Side-chain replacements in a nanobody against a CENP-V/GFA domain-containing protein

The target was a bacterial CENP-V/GFA domain-containing protein, or possibly one domain of it.

Target sequence: MLTPGRCQCGNISFILEWLPDPIAIPARACSCSFCATHAGVWTSCPSGKLQVRIRNPAQVRKHSFATETAQFHVCEGCGDVPLVTSQIEGQTFAVVNTHALQGIAPALLKHQSTSFDGESAEARMARRRQHWIAEVLISEDPL

Starting nanobody, numbered sequentially along the chain: DVQLVESGGGLVQPGGSLRLSCAASESSISNDWMAWYRQGPGEQRELVAVILAGDIERYADSVKGRFTISRDNAKNMVYLLMSNLRPEDTAVYYCNRLFEEPWGQGTQVTVSS

Backbone model:
């Protein structure tokens, strides 16, 4: 299944290729204040492929929390957060915001609440390696 | 600003082939994500194929193995080669940059015996 997505203004856009085709799409709500403010509901497909295009990289702010293991890509033009990345052993892993997805049947979304309080950095990275999108290419347009 | 003009549609029998063309009249499309969409009668417009920077190709499952997207940057052209056509491929086909408006007139493809 091929799913396009973007922030509201289109500065950050992507194509997610699902492998396998999903029966249910996990929609993992994060309860932290940042995600609540930016409607952060995350999904991934470990064997999927994600291609990201950034039209104006100067309008993208990378936000990190205290653990600094993940970067939230914030579009400064519209305030949306279409994806989060994590670097693990030189490889980029990602999740996408379900609110950025286009053309997804609502019946496919399986909403979940998620808390990883007390998780070590090692456990967090191992979990991301297992569950996050592992094939990620980010392309920036020339300034 | 950028005018994209679709052509190459027509009437074809099931199992037939067509090549659609998309001509861009402005600056290079080589860095752009170019897409083919289609809209059947009474249906919503759907993404069929996309060609990314570096000529990476992605396809909707309904057309995988039958359709091929390509581009010629020197001619500022995007193509959709359609093979083994089926009646369900009957639609108006549109070319655009991914997520961009406005839409052109499109090109009609009719697969009928």
């Amino acid at each position: 299944m091929l799913t396009p997505g973007r922030c509201q203004c289109g500065n950050i856009s992507f194509i997610l290729e699902w492998l396998p085709d999903p029966i249910a799409i996990p929609a993992r709500a994060c309860s932290c204040s940042f995600c609540a403010t930016h409607a952060g509901v995350w999904t991934s497909c470990p064997s999927g492929k994600l291609q990201v295009r950034i039209r104006n990289p100067a309008q993208v702010r990378k936000h990190s929390f205290a653990t600094e293991t993940a970067q939230f890509h914030v579009c400064e033009g519209c305030g949306d957060v279409p994806l989060v990345t994590s670097q693990i052993e030189g490889q980029t892993f990602a999740v996408v915001n379900t609110h950025a997805l286009q053309g997804i049947a609502p019946a496919l979304l399986k909403h979940q609440s998620t808390s990883f309080d007390g998780e070590s950095a090692e456990a967090r990275m191992a979990r991301r390696r297992q569950h996050w999108i592992a094939e990620v290419l980010i392309s920036e347009d020339p300034l | 600003d950028v005018q994209l003009v679709e052509s190459g549609g027509g009437l074809v029998q099931p199992g037939g082939s067509l090549r659609l063309s998309c001509a861009a009249s402005e600056s290079s499309i080589s860095n752009d994500w170019m897409a083919w969409y289609r809209q059947g009668p009474g249906e919503q417009r759907e993404l069929v194929a996309v060609i990314l920077a570096g000529d990476i190709e992605r396809y909707a499952d309904s057309v995988k193995g039958r359709f091929t997207i390509s581009r010629d940057n020197a001619k500022n052209m995007v193509y959709l080669l359609m093979s083994n056509l089926r009646p369900e491929d009957t639609a108006v086909y549109y070319c655009n940059r991914l997520f961009e408006e406005p839409w052109g007139q499109g090109t009609q493809v009719t697969v009928s015996s």

Every structure and binding effect described here was predicted by computation, and none was measured.

Design 1. The replacement W33F, in CDR1 of the starting nanobody, made the predicted affinity far lower. In the starting design, which served as the baseline, Trp33 lay against the target's strand residues Phe14, Ile15, Gln51, Val52 and Arg53. With phenylalanine there, the nanobody could not be placed reliably on the target. Aromatic character alone was apparently insufficient, perhaps because a single ring cannot span the surface that the larger indole covered. Trp33 was retained.

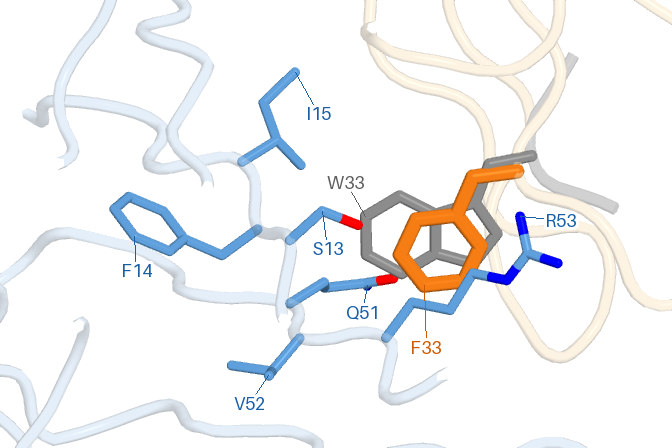
The W33F site, with the old side chain in gray, the new one in orange, and target residues including Phe14, Ile15, Gln51 and Arg53 in blue. Only one of the repeated predictions is pictured each time, with dashes for its possible hydrogen bonds; some don't hold up in repeat predictions, and the text doesn't count them.

Design 2. F99E, in CDR3, was expected neither to help nor to hurt. The binder's Phe99 had rested on Pro4, Gly5, Arg6, Ser13 and Gln102 of the target, whereas glutamate found no lasting partner, even with the positive Arg6 nearby. That these contacts could be given up so cheaply suggests that the ring contributed little overall, despite the area it touched. The baseline stayed as it was.

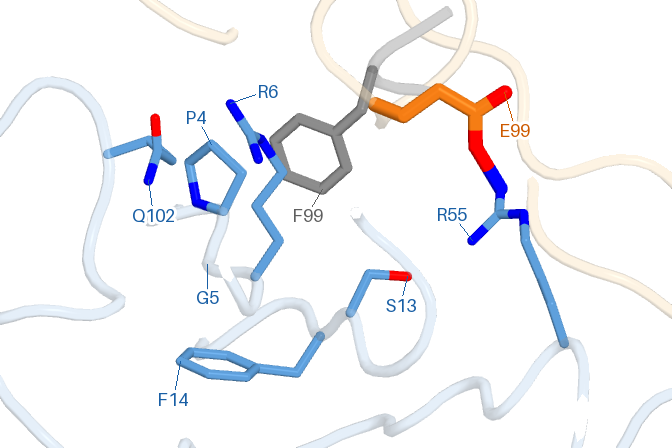
F99E, shown with target residues including Pro4, Gly5, Arg6, Ser13 and Gln102.

Design 3. With S30A in CDR1, the design was about level with the baseline by the score. Neither serine nor alanine made a persistent contact with the target, so the hydroxyl that was removed had no evident role in recognition. The replacement was not carried forward.

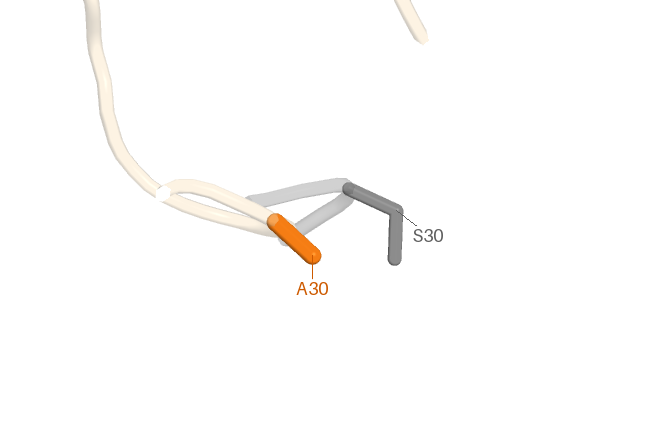
The S30A site, with no target residue near enough to be drawn.

Design 4. R58N, in CDR2, was expected to hurt greatly. The binder's Arg58 had leaned on the target's Leu2, formed a salt bridge with Glu17 and hydrogen-bonded to Gln51, although it also lay near the like charge of Lys49. The asparagine design gave no trustworthy binding arrangement, so these losses could not be weighed separately. Arginine offers a long hydrocarbon stem as well as a charge, and a short, polar amide probably substituted for neither. Arg58 remained.

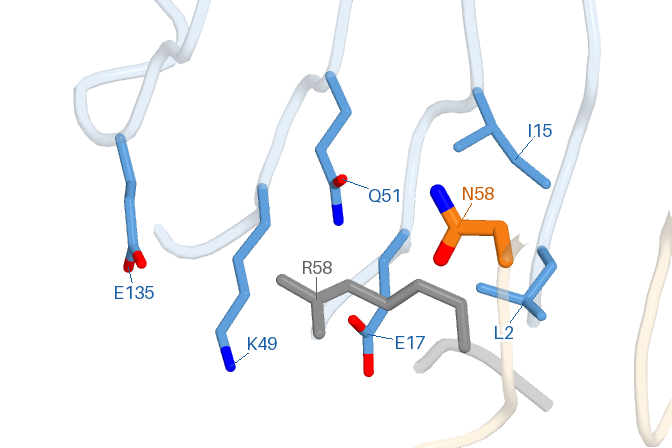
R58N beside target residues including Leu2, Glu17, Lys49 and Gln51.

Design 5. The CDR2 replacement V50F was far inferior by the score. Val50 had made a compact hydrophobic contact with Ile15 on a target strand, and with phenylalanine the position of the nanobody became uncertain. Because the binder's Trp33 and Leu98 also converged on Ile15, a likely explanation is that there was no room for a ring. Valine was kept.

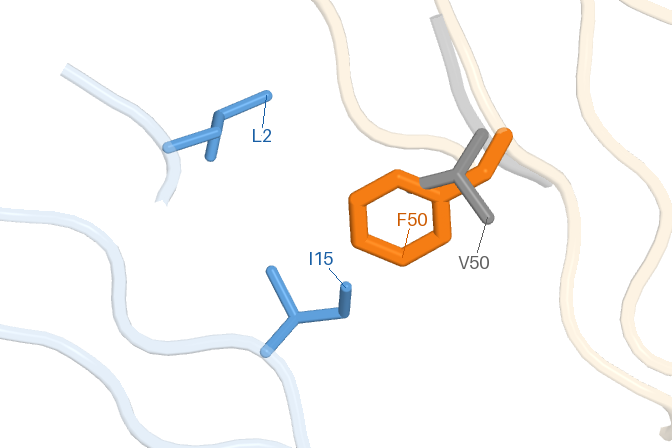
V50F with the target's Leu2 and Ile15.

Design 6. After E57T in CDR2, predicted affinity was essentially unchanged. Glu57 had no stable contact with the target, and threonine acquired none. Although it adjoined the binder's Arg58 in sequence, this position seemed indifferent to the loss of a charge and the arrival of a branched side chain. The starting design remained the baseline.

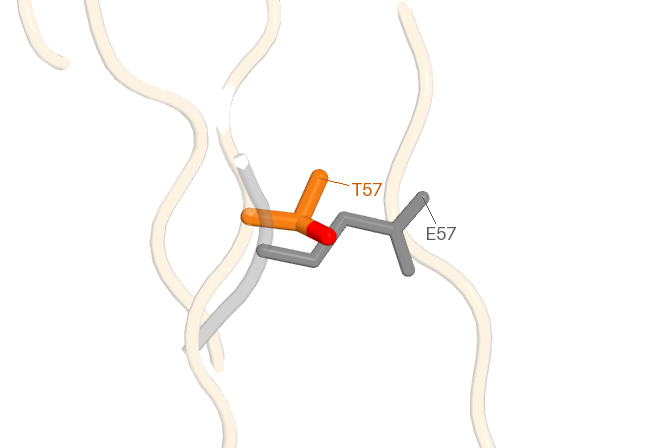
The E57T site, where no target residue lies close enough to appear.

Design 7. D32K, a charge reversal in CDR1, gave a lower predicted affinity. The binder's Asp32 had formed a salt bridge with the target's Arg53, a residue that also helped to seat Trp33. Lysine would exchange that attraction for repulsion, which plausibly accounts for the result, although no dependable model of the complex was available to show it. The replacement was discarded.

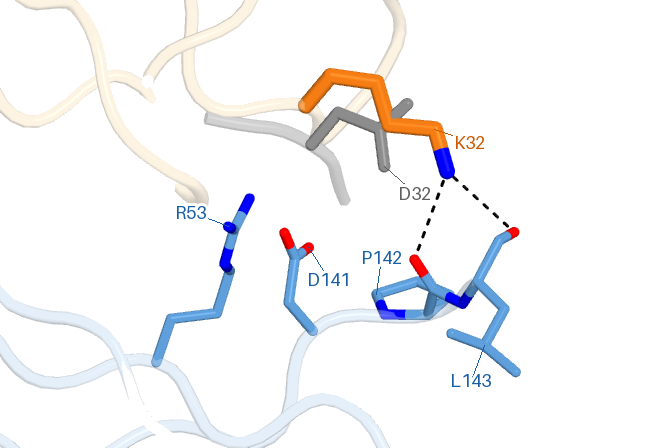
D32K with the target's Arg53, Asp141, Pro142 and Leu143.

Design 8. L52N, in CDR2, left the design far inferior to the baseline by the score. Leu52 had lain against Gln51 on a target strand, while the asparagine design had no well-defined placement. An amide might seem a natural partner for glutamine, but glutamine also presents methylene groups and a flat face for packing. The site probably depended on that nonpolar fit, and leucine was retained.

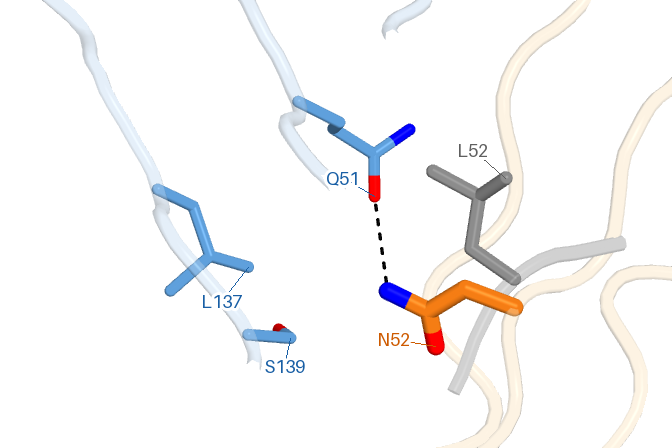
L52N near the target's Gln51, Leu137 and Ser139.

Design 9. F99M, in CDR3, was expected to help. Methionine preserved the contacts that phenylalanine had made with the target's Pro4, Gly5, Arg6 and Gln102, and gave up the one with Ser13. Elsewhere, the binder's Leu52 came into contact with the target's Ile15 as Leu98 left it. Since glutamate at position 99 had made no difference, removing the ring was evidently not enough, and a flexible nonpolar chain may have followed this surface better than either alternative. This design became the baseline.

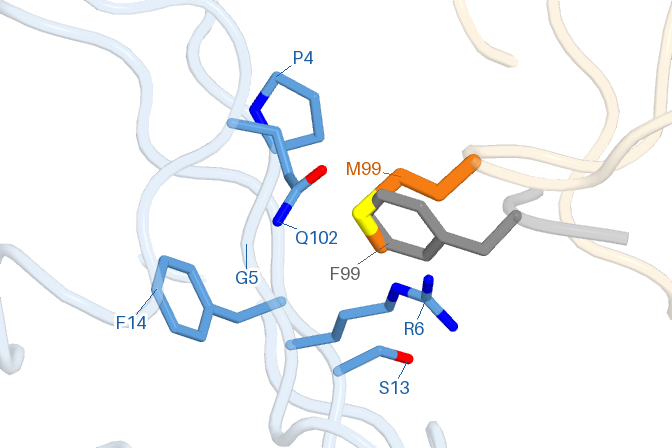
F99M among target residues including Pro4, Gly5, Arg6, Ser13 and Gln102.

Design 10. Y59F, in CDR2, left predicted affinity about where it stood with F99M alone. Tyrosine and phenylalanine both merely grazed the target's Leu2, so the hydroxyl appeared dispensable. The neighbouring Arg58 recovered a hydrogen bond to the target's Gln51 that this baseline lacked, but no overall benefit followed. Tyr59 stayed.

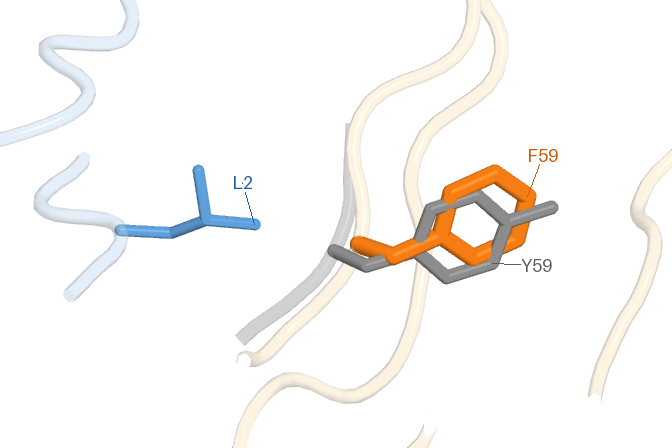
Y59F beside the target's Leu2.

Design 11. With D32S in CDR1, the design was inferior by the score. In this baseline Asp32 made only marginal contact with the target's Arg53, and serine did the same. The framework residue Asp61 also lost its hydrogen bond to the backbone of the target's Met1. The local contacts did not explain the decline, but the results for serine and lysine together suggest that a negative charge near Arg53 was useful even without a close salt bridge. Asp32 was kept.

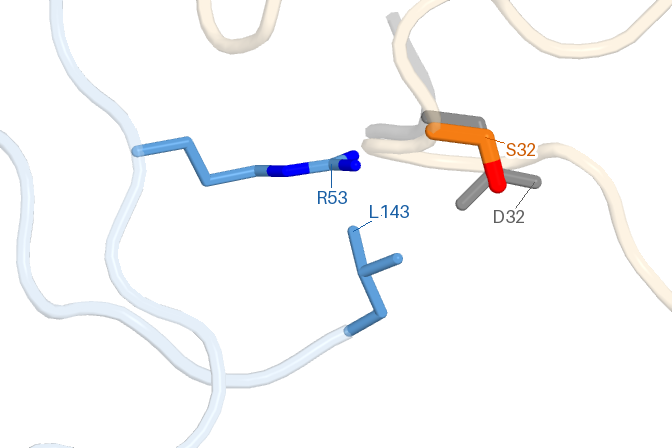
D32S with the target's Arg53 and Leu143.

Design 12. The CDR2 replacement Y59G was expected to hurt. Glycine, like tyrosine, had only a glancing contact with the target's Leu2, but the salt bridge between the framework's Lys64 and the target's Glu17 disappeared. Glycine removes a side chain and frees the backbone, so it may have loosened the stretch of nanobody that presents Arg58, Asp61 and Lys64. The baseline was unchanged.

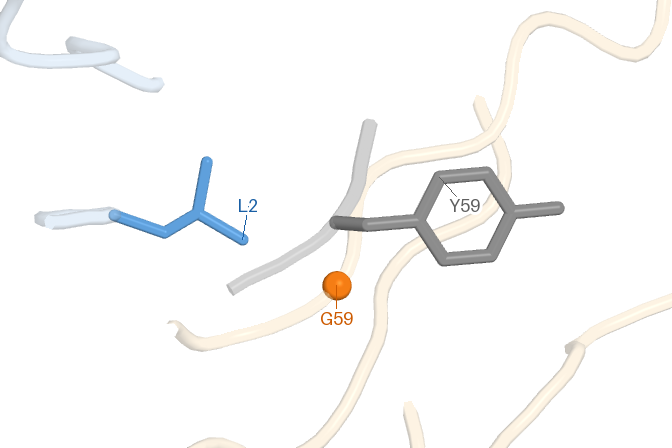
Y59G and the nearby target residue Leu2.

Design 13. After E100P in CDR3, predicted affinity was higher. Glu100 had only brushed the target's Arg55, whereas proline settled against Arg6 and the loop residue Cys9. Other binder contacts shifted as well: Met99 reached Gly10, Leu98 moved from Pro4 back to Ile15, and Arg58 regained its hydrogen bond to Gln51. Meanwhile Leu52 left Ile15, and Asp61 lost its hydrogen bond to Met1. Proline may have acted both by supplying a nonpolar surface and by restraining CDR3 in a suitable shape. E100P joined F99M in the baseline.

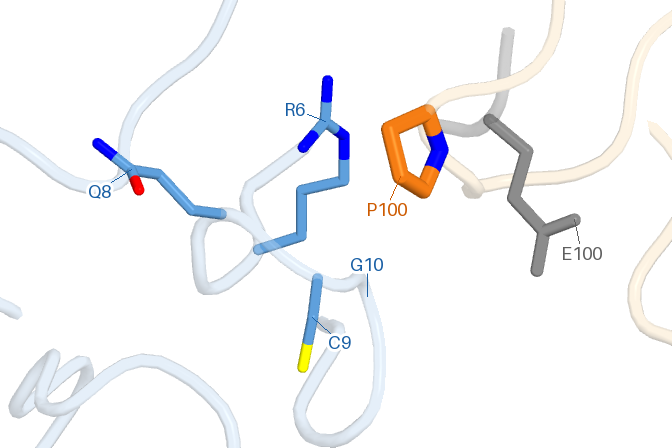
E100P, with the old binder superimposed on the new pose, beside the target's Arg6, Gln8, Cys9 and Gly10.

Design 14. R97Q, in CDR3, was superior by the score. The binder's Arg97 had held a positive charge close to Arg55 in a target loop, and the neutral Gln97 instead engaged that residue through a backbone hydrogen bond. Leu98 gained a backbone hydrogen bond with the target's Ser13, and Asp61 recovered its bond to Met1. Relief of the repulsion probably allowed CDR3 to sit more snugly against the target. The baseline now carried R97Q, F99M and E100P.

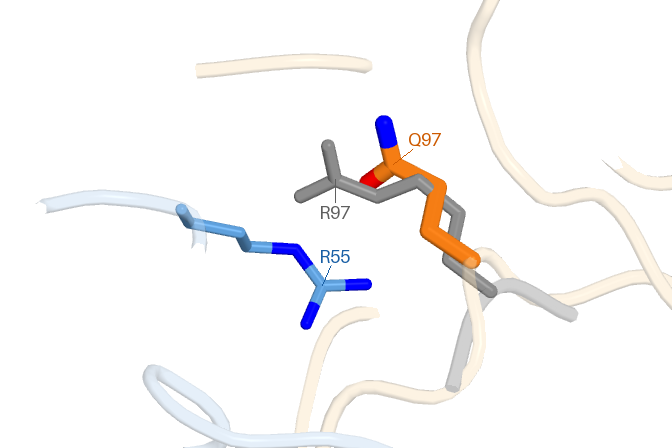
R97Q beside the target's Arg55.

Design 15. W33D, in CDR1, was expected to hurt severely. The broad contact of Trp33 with the target's Phe14, Ile15, Gln51, Val52 and Arg53 shrank to a faint touch on Arg53, and the backbone hydrogen bond between the binder's Leu98 and the target's Ser13 was lost. An acid near an arginine did not compensate. As with phenylalanine, the likely deficit was the large, flat surface of the indole, and the replacement was rejected.

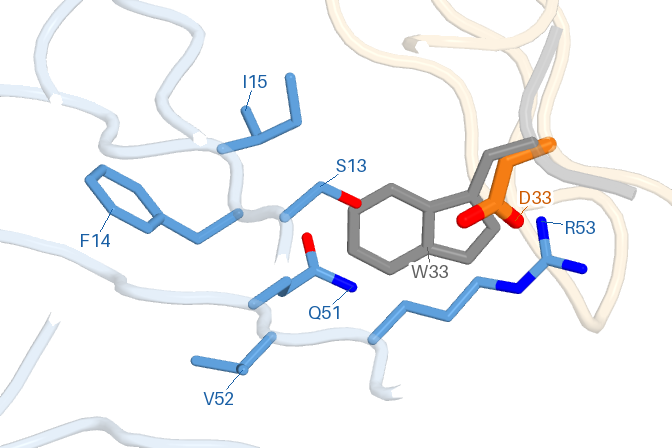
W33D with target residues including Ser13, Phe14, Ile15, Gln51 and Arg53.

Design 16. The CDR2 replacement Y59W was neither superior nor inferior by the score. The larger ring still only skimmed the target's Leu2. The salt bridge from the binder's Lys64 to Glu17 was lost, as it had been with glycine, so that loss alone was unlikely to explain the glycine result. All three aromatic residues were tolerated at position 59, consistent with a ring that supports the nanobody's own structure. Tyrosine was retained.

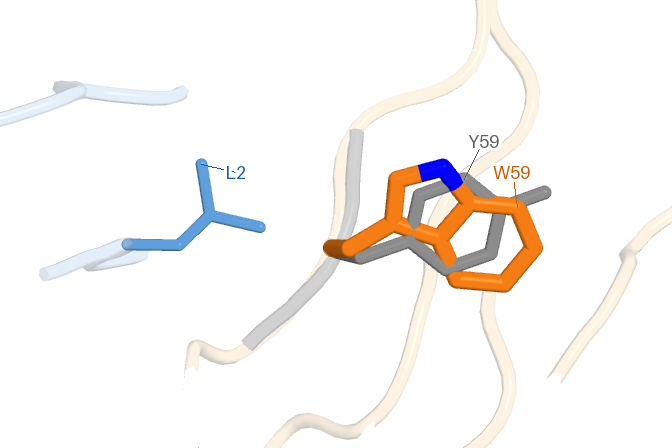
Y59W next to the target's Leu2.

Design 17. With R58L in CDR2, predicted affinity was much the same as for the baseline. Leucine kept the contact with the target's Leu2 and lay against Glu17, but the salt bridge and the Gln51 hydrogen bond made by arginine were gone, as was the bridge from Lys64 to Glu17. The binder's Asp32 gained a salt bridge with Arg55, Gln97 moved its backbone hydrogen bond from Arg55 to Arg53, and Leu98 formed one with Arg53 too. The contrast with asparagine suggests that nonpolar packing mattered more than charge here, although the baselines differed and the new bonds may have compensated. The replacement was not adopted.

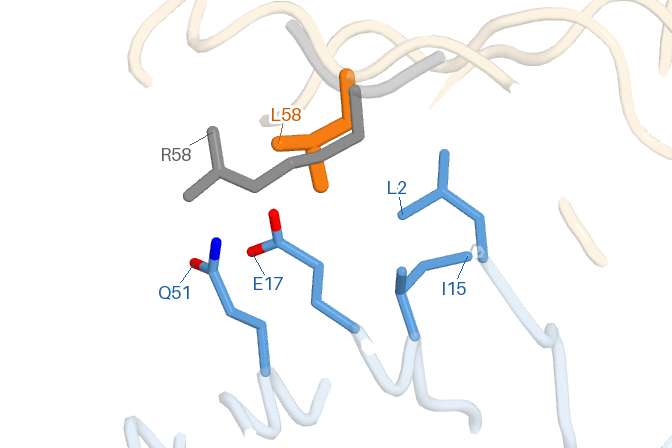
R58L with the target's Leu2, Ile15, Glu17 and Gln51.

The best design overall was design 14, which combined R97Q, F99M and E100P, all in CDR3. Its predicted affinity was far higher than that of the starting nanobody, and its interface was modelled with confidence.

Final sequence: DVQLVESGGGLVQPGGSLRLSCAASESSISNDWMAWYRQGPGEQRELVAVILAGDIERYADSVKGRFTISRDNAKNMVYLLMSNLRPEDTAVYYCNQLMPEPWGQGTQVTVSS

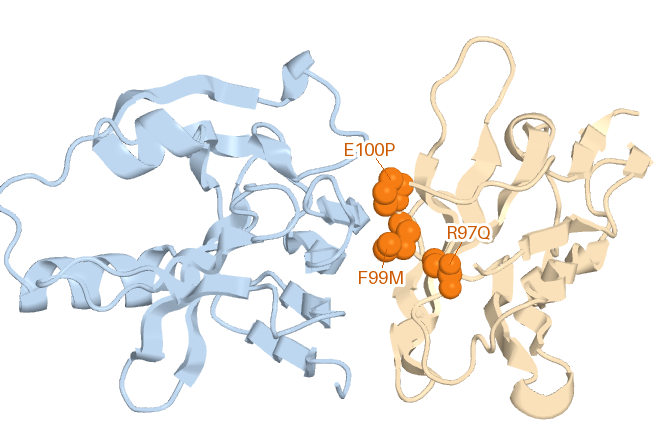
The whole final complex, with the target in pale blue, the binder in pale orange, and the side chains of R97Q, F99M and E100P as orange spheres.

The predictions favored a binder that covered the target's strands around Ile15 and Gln51 with closely fitted nonpolar side chains: tryptophan at binder position 33, a small residue such as valine at 50, and leucine at 52. Position 58 accepted arginine or leucine, both able to lie against the target's Leu2, while position 32 did best with an acid near Arg53 and position 59 with an aromatic ring. The framework's Leu47, Asp61 and Lys64 also met the target, but were never replaced. In CDR3, the preferred residues were a neutral glutamine at 97 beside the target's Arg55, a flexible methionine at 99, which finally rested on Gly10 and Arg55, and proline at 100 against Arg6 and Cys9.

The same predictions argued against a smaller side chain at binder position 33, a bulky ring at 50, a short polar residue at 52 or 58, glycine at 59, loss of the negative charge at 32, and a positive charge at 32 or 97, where the target presented arginines of its own.